# Nanobody substitutions at the surface of a hydroxymyristoyl-ACP dehydratase

The nanobody covers a patch of Turicimonas hydroxymyristoyl-ACP dehydratase that combines hydrophobic side chains, basic residues and an exposed stretch of backbone. All structures and binding outcomes here are predictions, unsupported by any affinity measurement.

Target sequence: MNSLIPADVAVIEKTENSIVLEFVLAPTLLWFKGHFPVQPILPGVAQLDWVTRFARAYGLCERTVKNIRQIKFTVPMIPRDLIRLHLSFDEKYLSFTYKSFKNNEWITVSQGKVS

Starting nanobody: QVQLQESGGGLVAAGGSLRLSCAASGNTFGILAMGWYRQAPGKERELVASIFLADDTDYADSVKGRFTISRDNAKNTVYLAMASLKPEDTAVYYCAAQTLEYFLGTIDEDDEYDYWGQGTQVTVSS

Structure prediction before any mutation:
């Protein structure tokens, strides 16, 4: 059992150079323990770790990520959030956008590039 | 806001093995990368091994195949398993961490390590 990575990930869309994944943030994710006791929030590092792992797992980008660019965290990601992760690769940058479903719409909660 | 504590150093015969540990404490949820550096007397500090996102690793050429870096995120601890040790591996070994701690705002890349441990001596006798 791996409590560090989302389970039950669904592929919503996939193209040659992009993918959209959907999953719910399980309250049991280890990233929520102690961060923070009053209100669990998904750390930025977990968000970046998943970008790298999912891009590799779904064949979008195989290389080691060593640099991060223009990362913006806009809205905290919390337990039970319904998340879509949009990934695209242009041979140099792996771009990501996390969206959460709130108030009947998908809102951007973080975005950036890694290389 | 992150403290690093190395352990596991000591005196070992050539050909032997040691495992270094680096425990991180404080605000550890922002750690992007951890690494091991070493400094022998009269020499500049050099990168030995690093571990980054998705457990991706990198090694100095001089230690490839002999040293292994690994991480236990549940314990916020990074390890350096050192095998087939040589006298030239004698040095003070330092743990270092690179952090990212924003909930809101824009962050560009930073390839510098922000936090350093006190160091642990490894001595390999011939």
């Amino acid at each position: 059992m791996n409590s560090l990575i989302p389970a039950d990930v669904a592929v919503i869309e996939k193209t040659e150079n992009s993918i959209v994944l959907e999953f719910v943030l399980a309250p049991t994710l280890l990233w929520f323990k102690g961060h923070f006791p009053v209100q669990p929030i998904l750390p930025g590092v977990a968000q970046l770790d998943w970008v790298t792992r999912f891009a590799r797992a779904y064949g979008l980008c195989e290389r080691t990520v060593k640099n991060i660019r223009q990362i913006k965290f806009t809205v905290p990601m919390i337990p039970r959030d319904l998340i879509r992760l949009h990934l695209s690769f242009d041979e140099k940058y792996l771009s990501f956008t996390y969206k959460s479903f709130k108030n009947n719409e998908w809102i951007t909660v973080s975005q950036g590039k890694v290389s | 806001q992150v403290q690093l504590q190395e352990s596991g150093g000591g005196l070992v015969a050539a050909g032997g093995s040691l495992r270094l540990s680096c425990a991180a404490s404080g605000n550890t949820f922002g750690i992007l990368a951890m690494g091991w550096y070493r400094q022998a007397p009269g020499k500049e500090r050099e990168l030995v091994a690093s571990i980054f996102l998705a457990d991706d690793t990198d090694y100095a050429d001089s230690v490839k195949g002999r040293f292994t870096i690994s991480r236990d995120n549940a314990k916020n601890t990074v390890y350096l398993a050192m095998a087939s040790l040589k006298p030239e591996d004698t040095a003070v070994y330092y743990c270092a961490a690179q952090t990212l701690e924003y909930f809101l705002g824009t962050i560009d890349e930073d390839d510098e390590y922000d936090y350093w441990g006190q160091g642990t001596q490894v001595t390999v006798s011939s």

Numbering is sequential along each chain rather than by an antibody scheme. Initially, CDR1 lies near target His35, Pro43 and Val45, CDR2 meets a helix and nearby basic residues, and CDR3 follows target Ile68 to Thr74. Each variant is built from and compared with the template, the best design so far. Substitutions always refer to the binder.

## The CDR2 contacts and the flanking loops

The first variant combines Ile31Val and Asp56Ser. Ile31 only grazes target Val45, while Asp56 forms a salt bridge with target Arg56 and rests against target Thr64. Computed binding goes down, and no reliable pose emerges. Serine cannot preserve the charge pair, although the valine may also contribute.

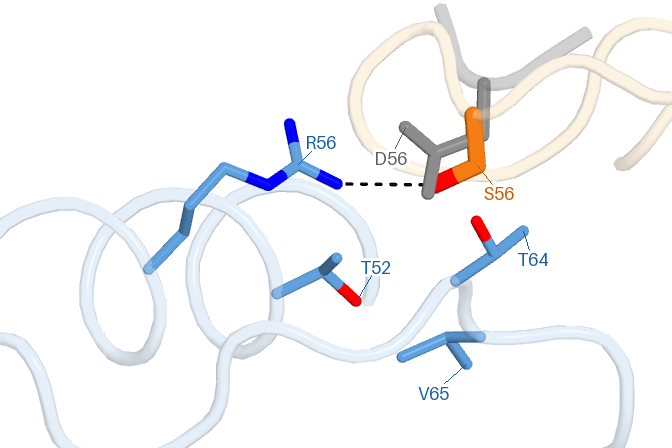
Asp56Ser near target Thr52, Arg56, Thr64 and Val65, with the old side chain gray, the new one orange and target residues blue. Throughout, dashed lines are the polar contacts of just the one model drawn; the text counts only contacts that most of the models share.

Phe103Ile and Gly105Glu alter CDR3, where Phe103 brushes target Phe73 and Gly105 makes a backbone hydrogen bond with it. Predicted binding is essentially unchanged, and the template stays. The pose shifts, bringing Ile103 against target Ile71 and Glu105 marginally near target Ile68. The backbone bond and some neighboring packing disappear, perhaps offset by new contacts such as binder Leu100 with target Gly44.

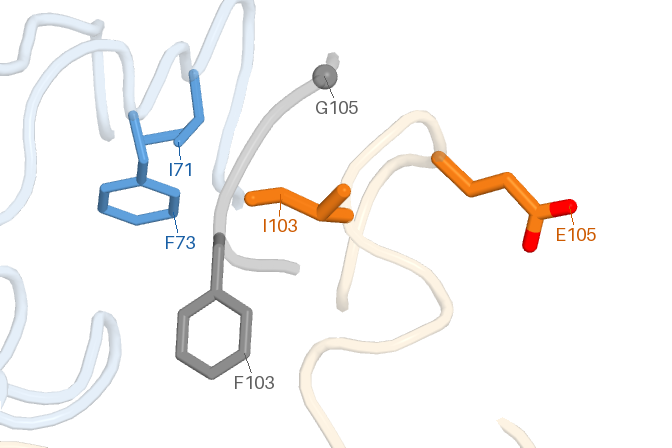
Phe103Ile and Gly105Glu near target Ile71 and Phe73, with the old binder superposed on the new pose.

Leu53Ala accompanies Asp108Gly. Leu53 sits against target Leu48 and Asp49, and Asp108 hydrogen-bonds to the backbone of target Gln70. The calculation strongly disfavors the pair and cannot place the binder with confidence. Both truncations remove interacting atoms, so either could be responsible.

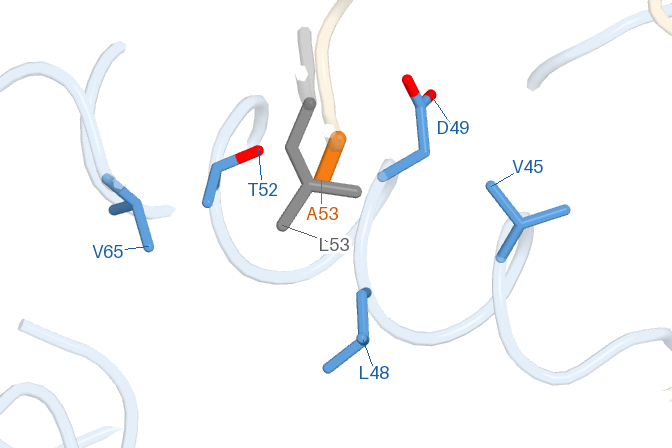
Leu53Ala beside target Val45, Leu48, Asp49, Thr52 and Val65.

Next come Gly30Lys and Ala54Glu. Gly30 scarcely reaches target Val45, whereas Ala54 lies against target Thr52 and Arg53 and hydrogen-bonds through its backbone to target Asp49. The modelled interaction gets much weaker, with no dependable pose. Glutamate may crowd the helix and repel Asp49, but the lysine's effect is not separable.

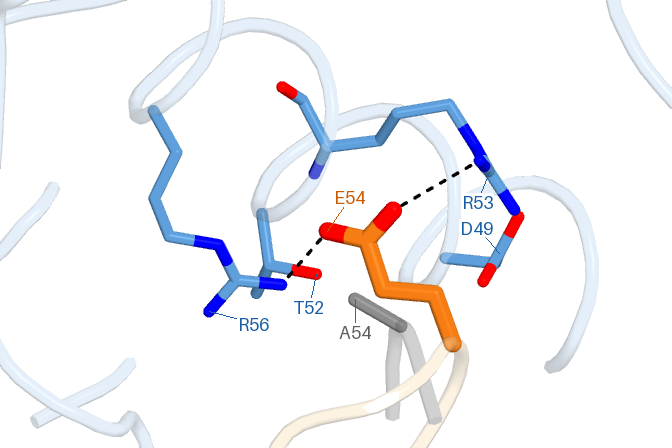
Ala54Glu beside target Asp49, Thr52, Arg53 and Arg56.

Asp56Glu lengthens the partner of target Arg56. It comes with Ile107Leu, at a residue that contacts target Phe73 and shares backbone hydrogen bonds with target Gln70 and Ile71. This variant is predicted to bind worse, and its placement is uncertain. Charge and hydrophobicity are conserved, which suggests that length or branching matters at one or both sites.

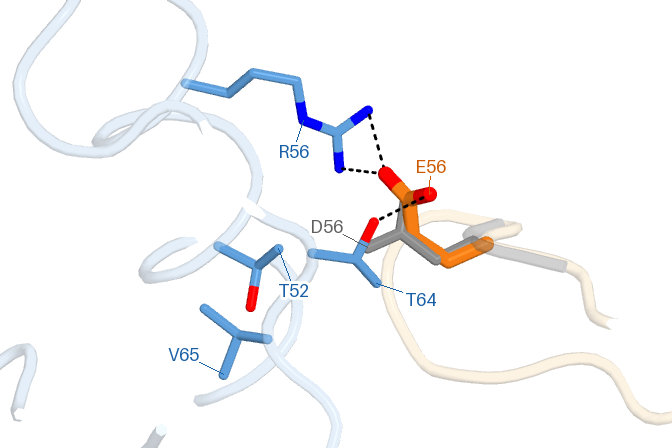
Asp56Glu near target Thr52, Arg56, Thr64 and Val65.

Phe29Asn replaces a ring lying against target Gly34, His35 and Pro43, while Leu53Gly removes the side chain touching target Leu48 and Asp49. Computed binding falls sharply, leaving no trustworthy pose. Lost hydrophobic packing is a likely cause, consistent with the earlier variant that shortens Leu53.

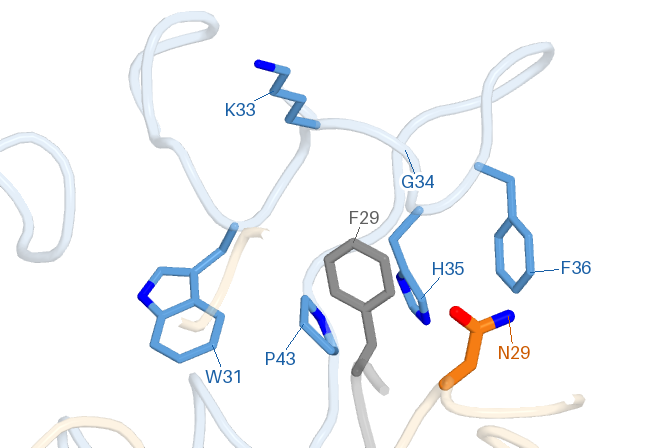
Phe29Asn beside target Trp31, Gly34, His35 and Pro43.

Ile31Val, at the marginal contact with target Val45, is now paired with Asp58Asn, which neutralizes the salt-bridge partner of target Lys66. The pair is disfavored by the calculation, and the pose is unresolved. Losing the charge could explain this, though Ile31Val is common to this variant and the first.

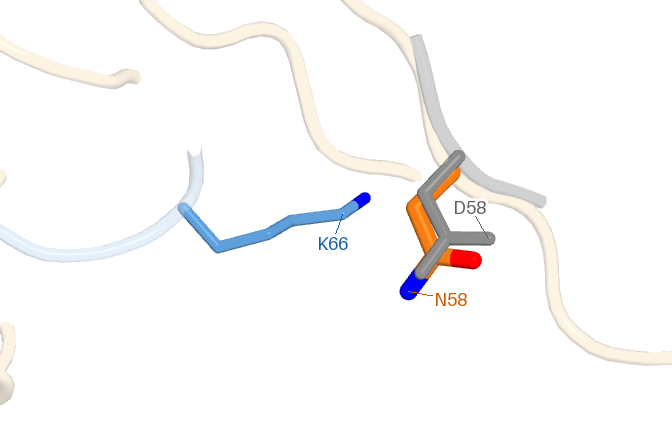
Asp58Asn beside target Lys66.

## CDR3 along the target backbone

Ile107Val shortens the residue that touches target Phe73 and pairs with the backbone of target Gln70 and Ile71. Asp110Asn changes one with no steady contact. The modelled interaction gets stronger, and this variant becomes the template. Val107 keeps the backbone bonds but not the Phe73 packing. Asn110 settles against target Asn67 and Ile68 and hydrogen-bonds to the backbone of target Lys66 and Ile68. Unlike aspartate, its amide can donate to carbonyls, which may help, as may valine's preference for extended backbone.

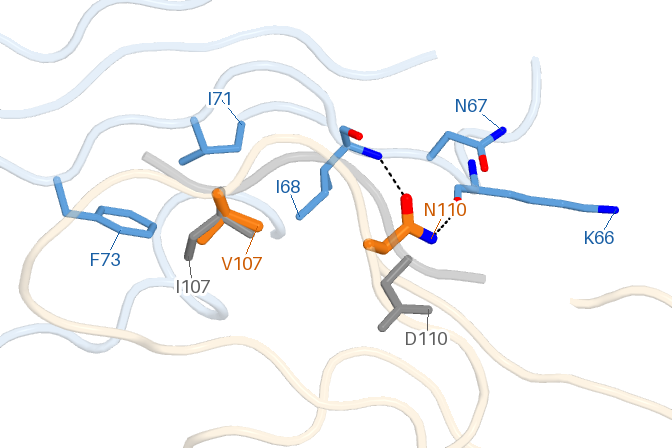
Ile107Val and Asp110Asn with target Lys66, Asn67, Ile68, Ile71 and Phe73.

Gly30Ser changes a residue at the fringe of target Val45, and Gln98Arg one without a persistent partner. Computed binding goes up, and both are carried forward. Ser30 remains peripheral, while Arg98 hydrogen-bonds to the backbone of target Lys66, plausibly because of its longer reach. Binder Tyr102 also gains contact with target Ile41, and Val107 with target Phe73, so the benefit may be distributed.

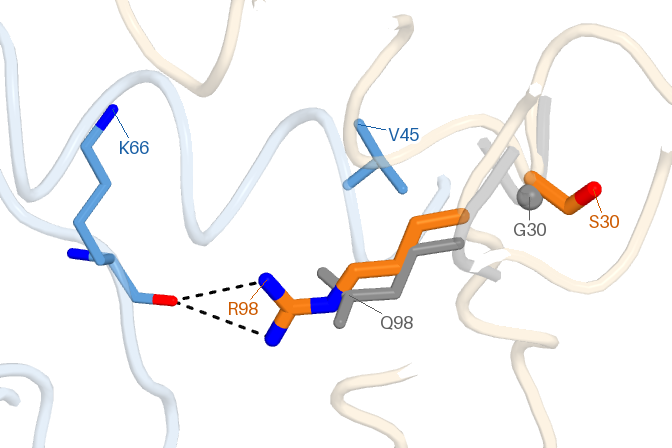
Gly30Ser and Gln98Arg with target Val45 and Lys66.

## The hydrophobic patch beneath CDR1 and CDR3

Leu100Thr and Tyr102Leu replace residues that lie against target Ile68 and against target Ile41 and Phe73, respectively. The variant is predicted to bind worse. Thr100 hardly reaches Ile68, while Leu102 contacts target Gly44, Val45 and Phe73. A smaller, more polar residue at 100 probably covers the patch less well, though neither change is isolated.

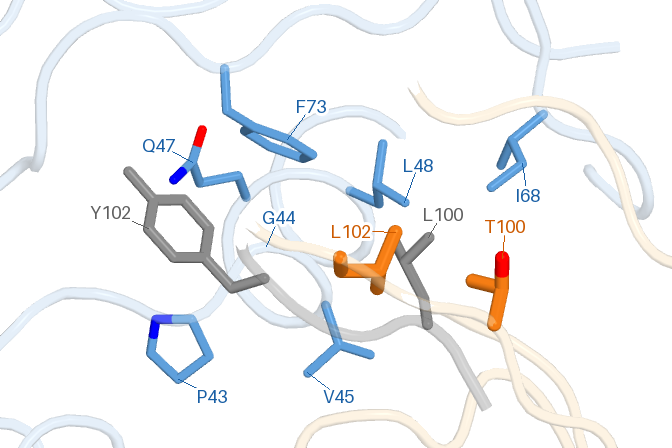
Leu100Thr and Tyr102Leu near target Gly44, Val45, Ile68 and Phe73.

Leu32Pro, at a light contact with target Val45 and Leu48, is combined with Leu100Val, at the contact with target Ile68. The modelled interaction weakens greatly. Pro32 skims Val45 and Val100 still meets Ile68, but binder Arg98 loses its hydrogen bond. Proline restricts the backbone and lacks an amide hydrogen, so it may distort CDR1.

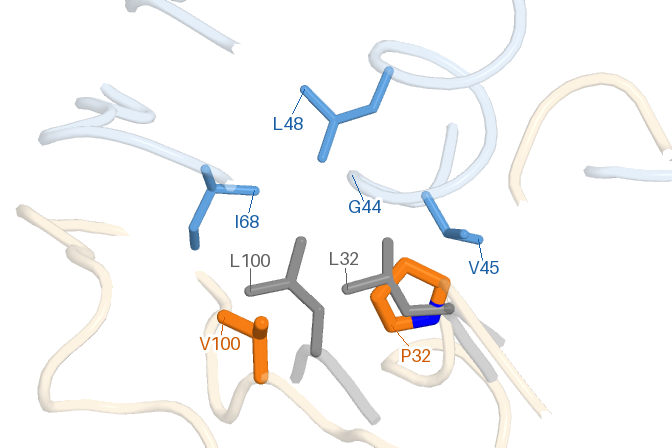
Leu32Pro and Leu100Val near target Gly44, Val45, Leu48 and Ile68.

Leu32Pro returns with Ile31Ser, both replacing residues that only brush target Val45, with Leu32 also near target Leu48. Computed binding drops steeply. Ser31 stays marginal and Pro32 meets target Ile68, but binder Phe29 loses contact with target Trp31, His35 and Pro43. Positions 31 and 32 may therefore matter mainly by holding the loop in shape.

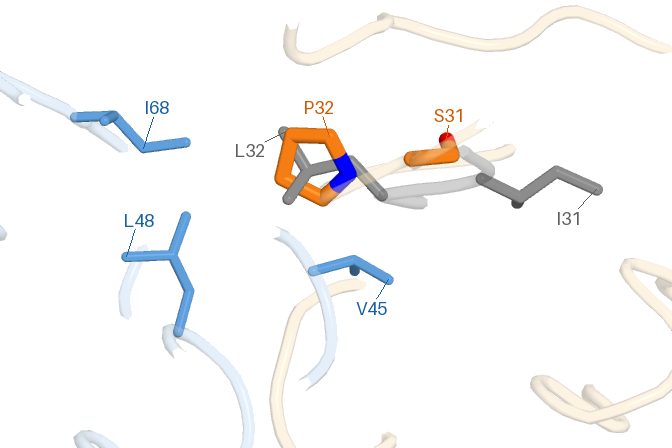
Ile31Ser and Leu32Pro near target Val45, Leu48 and Ile68.

Phe29Glu replaces the ring contacting target Trp31, His35 and Pro43, and Leu100Ile rebranches the side chain against target Ile68. This combination is heavily disfavored by the calculation. Ile100 retains its contact, while Glu29 keeps His35 and Pro43 but loses Trp31. A carboxylate probably suits this ring-lined site poorly, although every replacement of Leu100 also accompanies a decline.

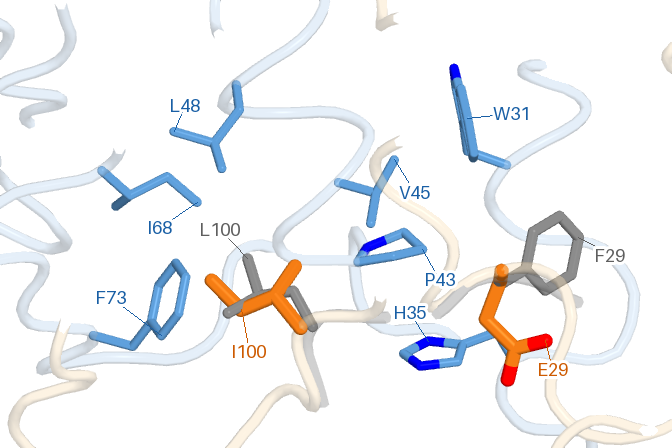
Phe29Glu and Leu100Ile with target Trp31, His35, Pro43 and Ile68.

## The outer contacts of CDR3

Tyr102Arg and Asp111Ser exchange a ring lying against target Ile41 and Phe73 and an acid just within reach of target Asn67. Computed binding stays about level, and neither is adopted. Arg102 only grazes target Gly44 and Phe73, and Ser111 has no lasting partner. New contacts, including binder Phe103 with target Phe36, may compensate for the lost tyrosine.

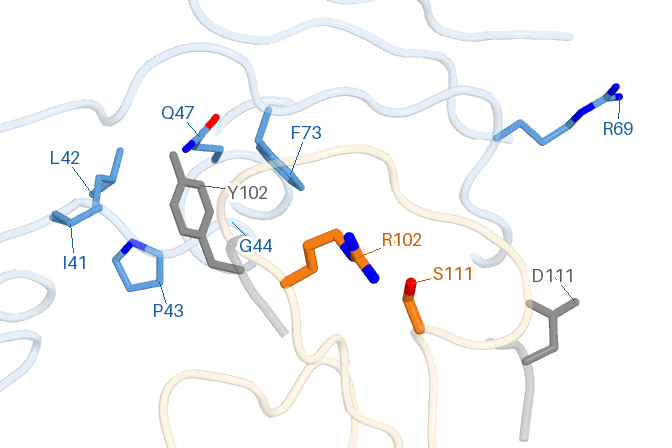
Tyr102Arg and Asp111Ser near target Ile41, Gly44, Arg69 and Phe73.

Met34Val alters a residue with no steady target contact. Its companion, Glu109Ser, replaces one that lies against target Ile68 and Arg69 and forms a salt bridge with the latter. The variant is predicted to bind better and becomes the template. Val34 remains off the interface, and Ser109 approaches both target residues only loosely. The contacts do not explain the gain.

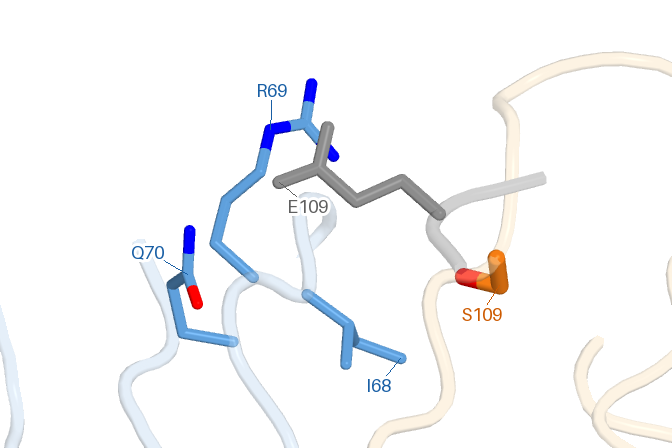
Glu109Ser beside target Ile68, Arg69 and Gln70.

Phe103Pro changes a slight contact with target Phe73, and Asn110Gln a residue that by now has no steady partner. Computed binding goes down, so the template is retained. Pro103 stays at the edge of Phe73, Gln110 brushes target Asn67, and binder Leu104 loses target Val75. Proline may constrain CDR3 unfavorably, but the glutamine could share the cost.

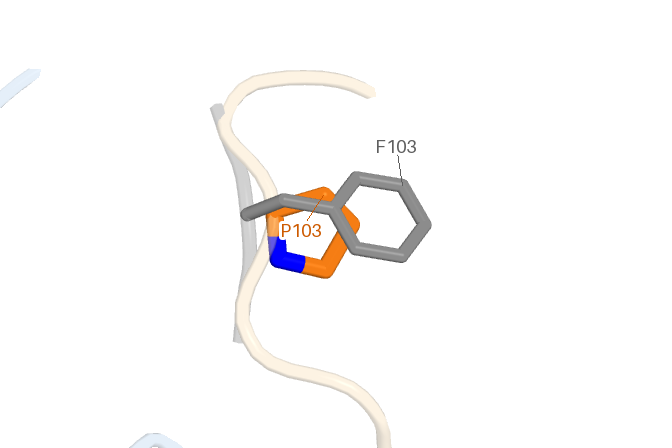
Phe103Pro, with no target residue close enough to be drawn.

## The complete interface

The best design carries Gly30Ser, Met34Val, Gln98Arg, Ile107Val, Glu109Ser and Asp110Asn. It is predicted to bind far better than the starting nanobody, with a confidently modelled interface.

Final nanobody: QVQLQESGGGLVAAGGSLRLSCAASGNTFSILAVGWYRQAPGKERELVASIFLADDTDYADSVKGRFTISRDNAKNTVYLAMASLKPEDTAVYYCAARTLEYFLGTVDSNDEYDYWGQGTQVTVSS

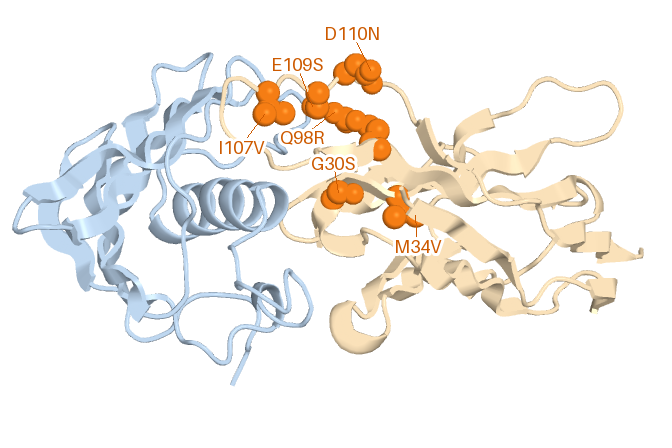
The final complex, with the target pale blue, the binder pale orange and side chains that differ from the start as orange spheres.

Because substitutions come in pairs, individual preferences remain inferences. The predictions favor an aromatic residue at binder position 29, against target Trp31, His35 and Pro43, and leucines at 53 and 100, against target Leu48. They favor small Ala54 beside the helix, with aspartates at 55, 56 and 58 facing target Arg53, Arg56 and Lys66.

In CDR3, the favored arrangement has Gly105 and Val107 pairing with the backbone of target Phe73 and Ile71, Leu104 covering target Thr74 to Pro76, and Arg98 reaching the backbone of target Lys66. Asn110 is best retained, while Tyr102 appears replaceable in some contexts and the salt bridge to target Arg69 seems dispensable. The predictions argue against proline at binder positions 32 or 103, shortening Ile31 or Leu53, polar residues at 29, large charged residues at 30 and 54 together, and altering Asp56 or Asp58.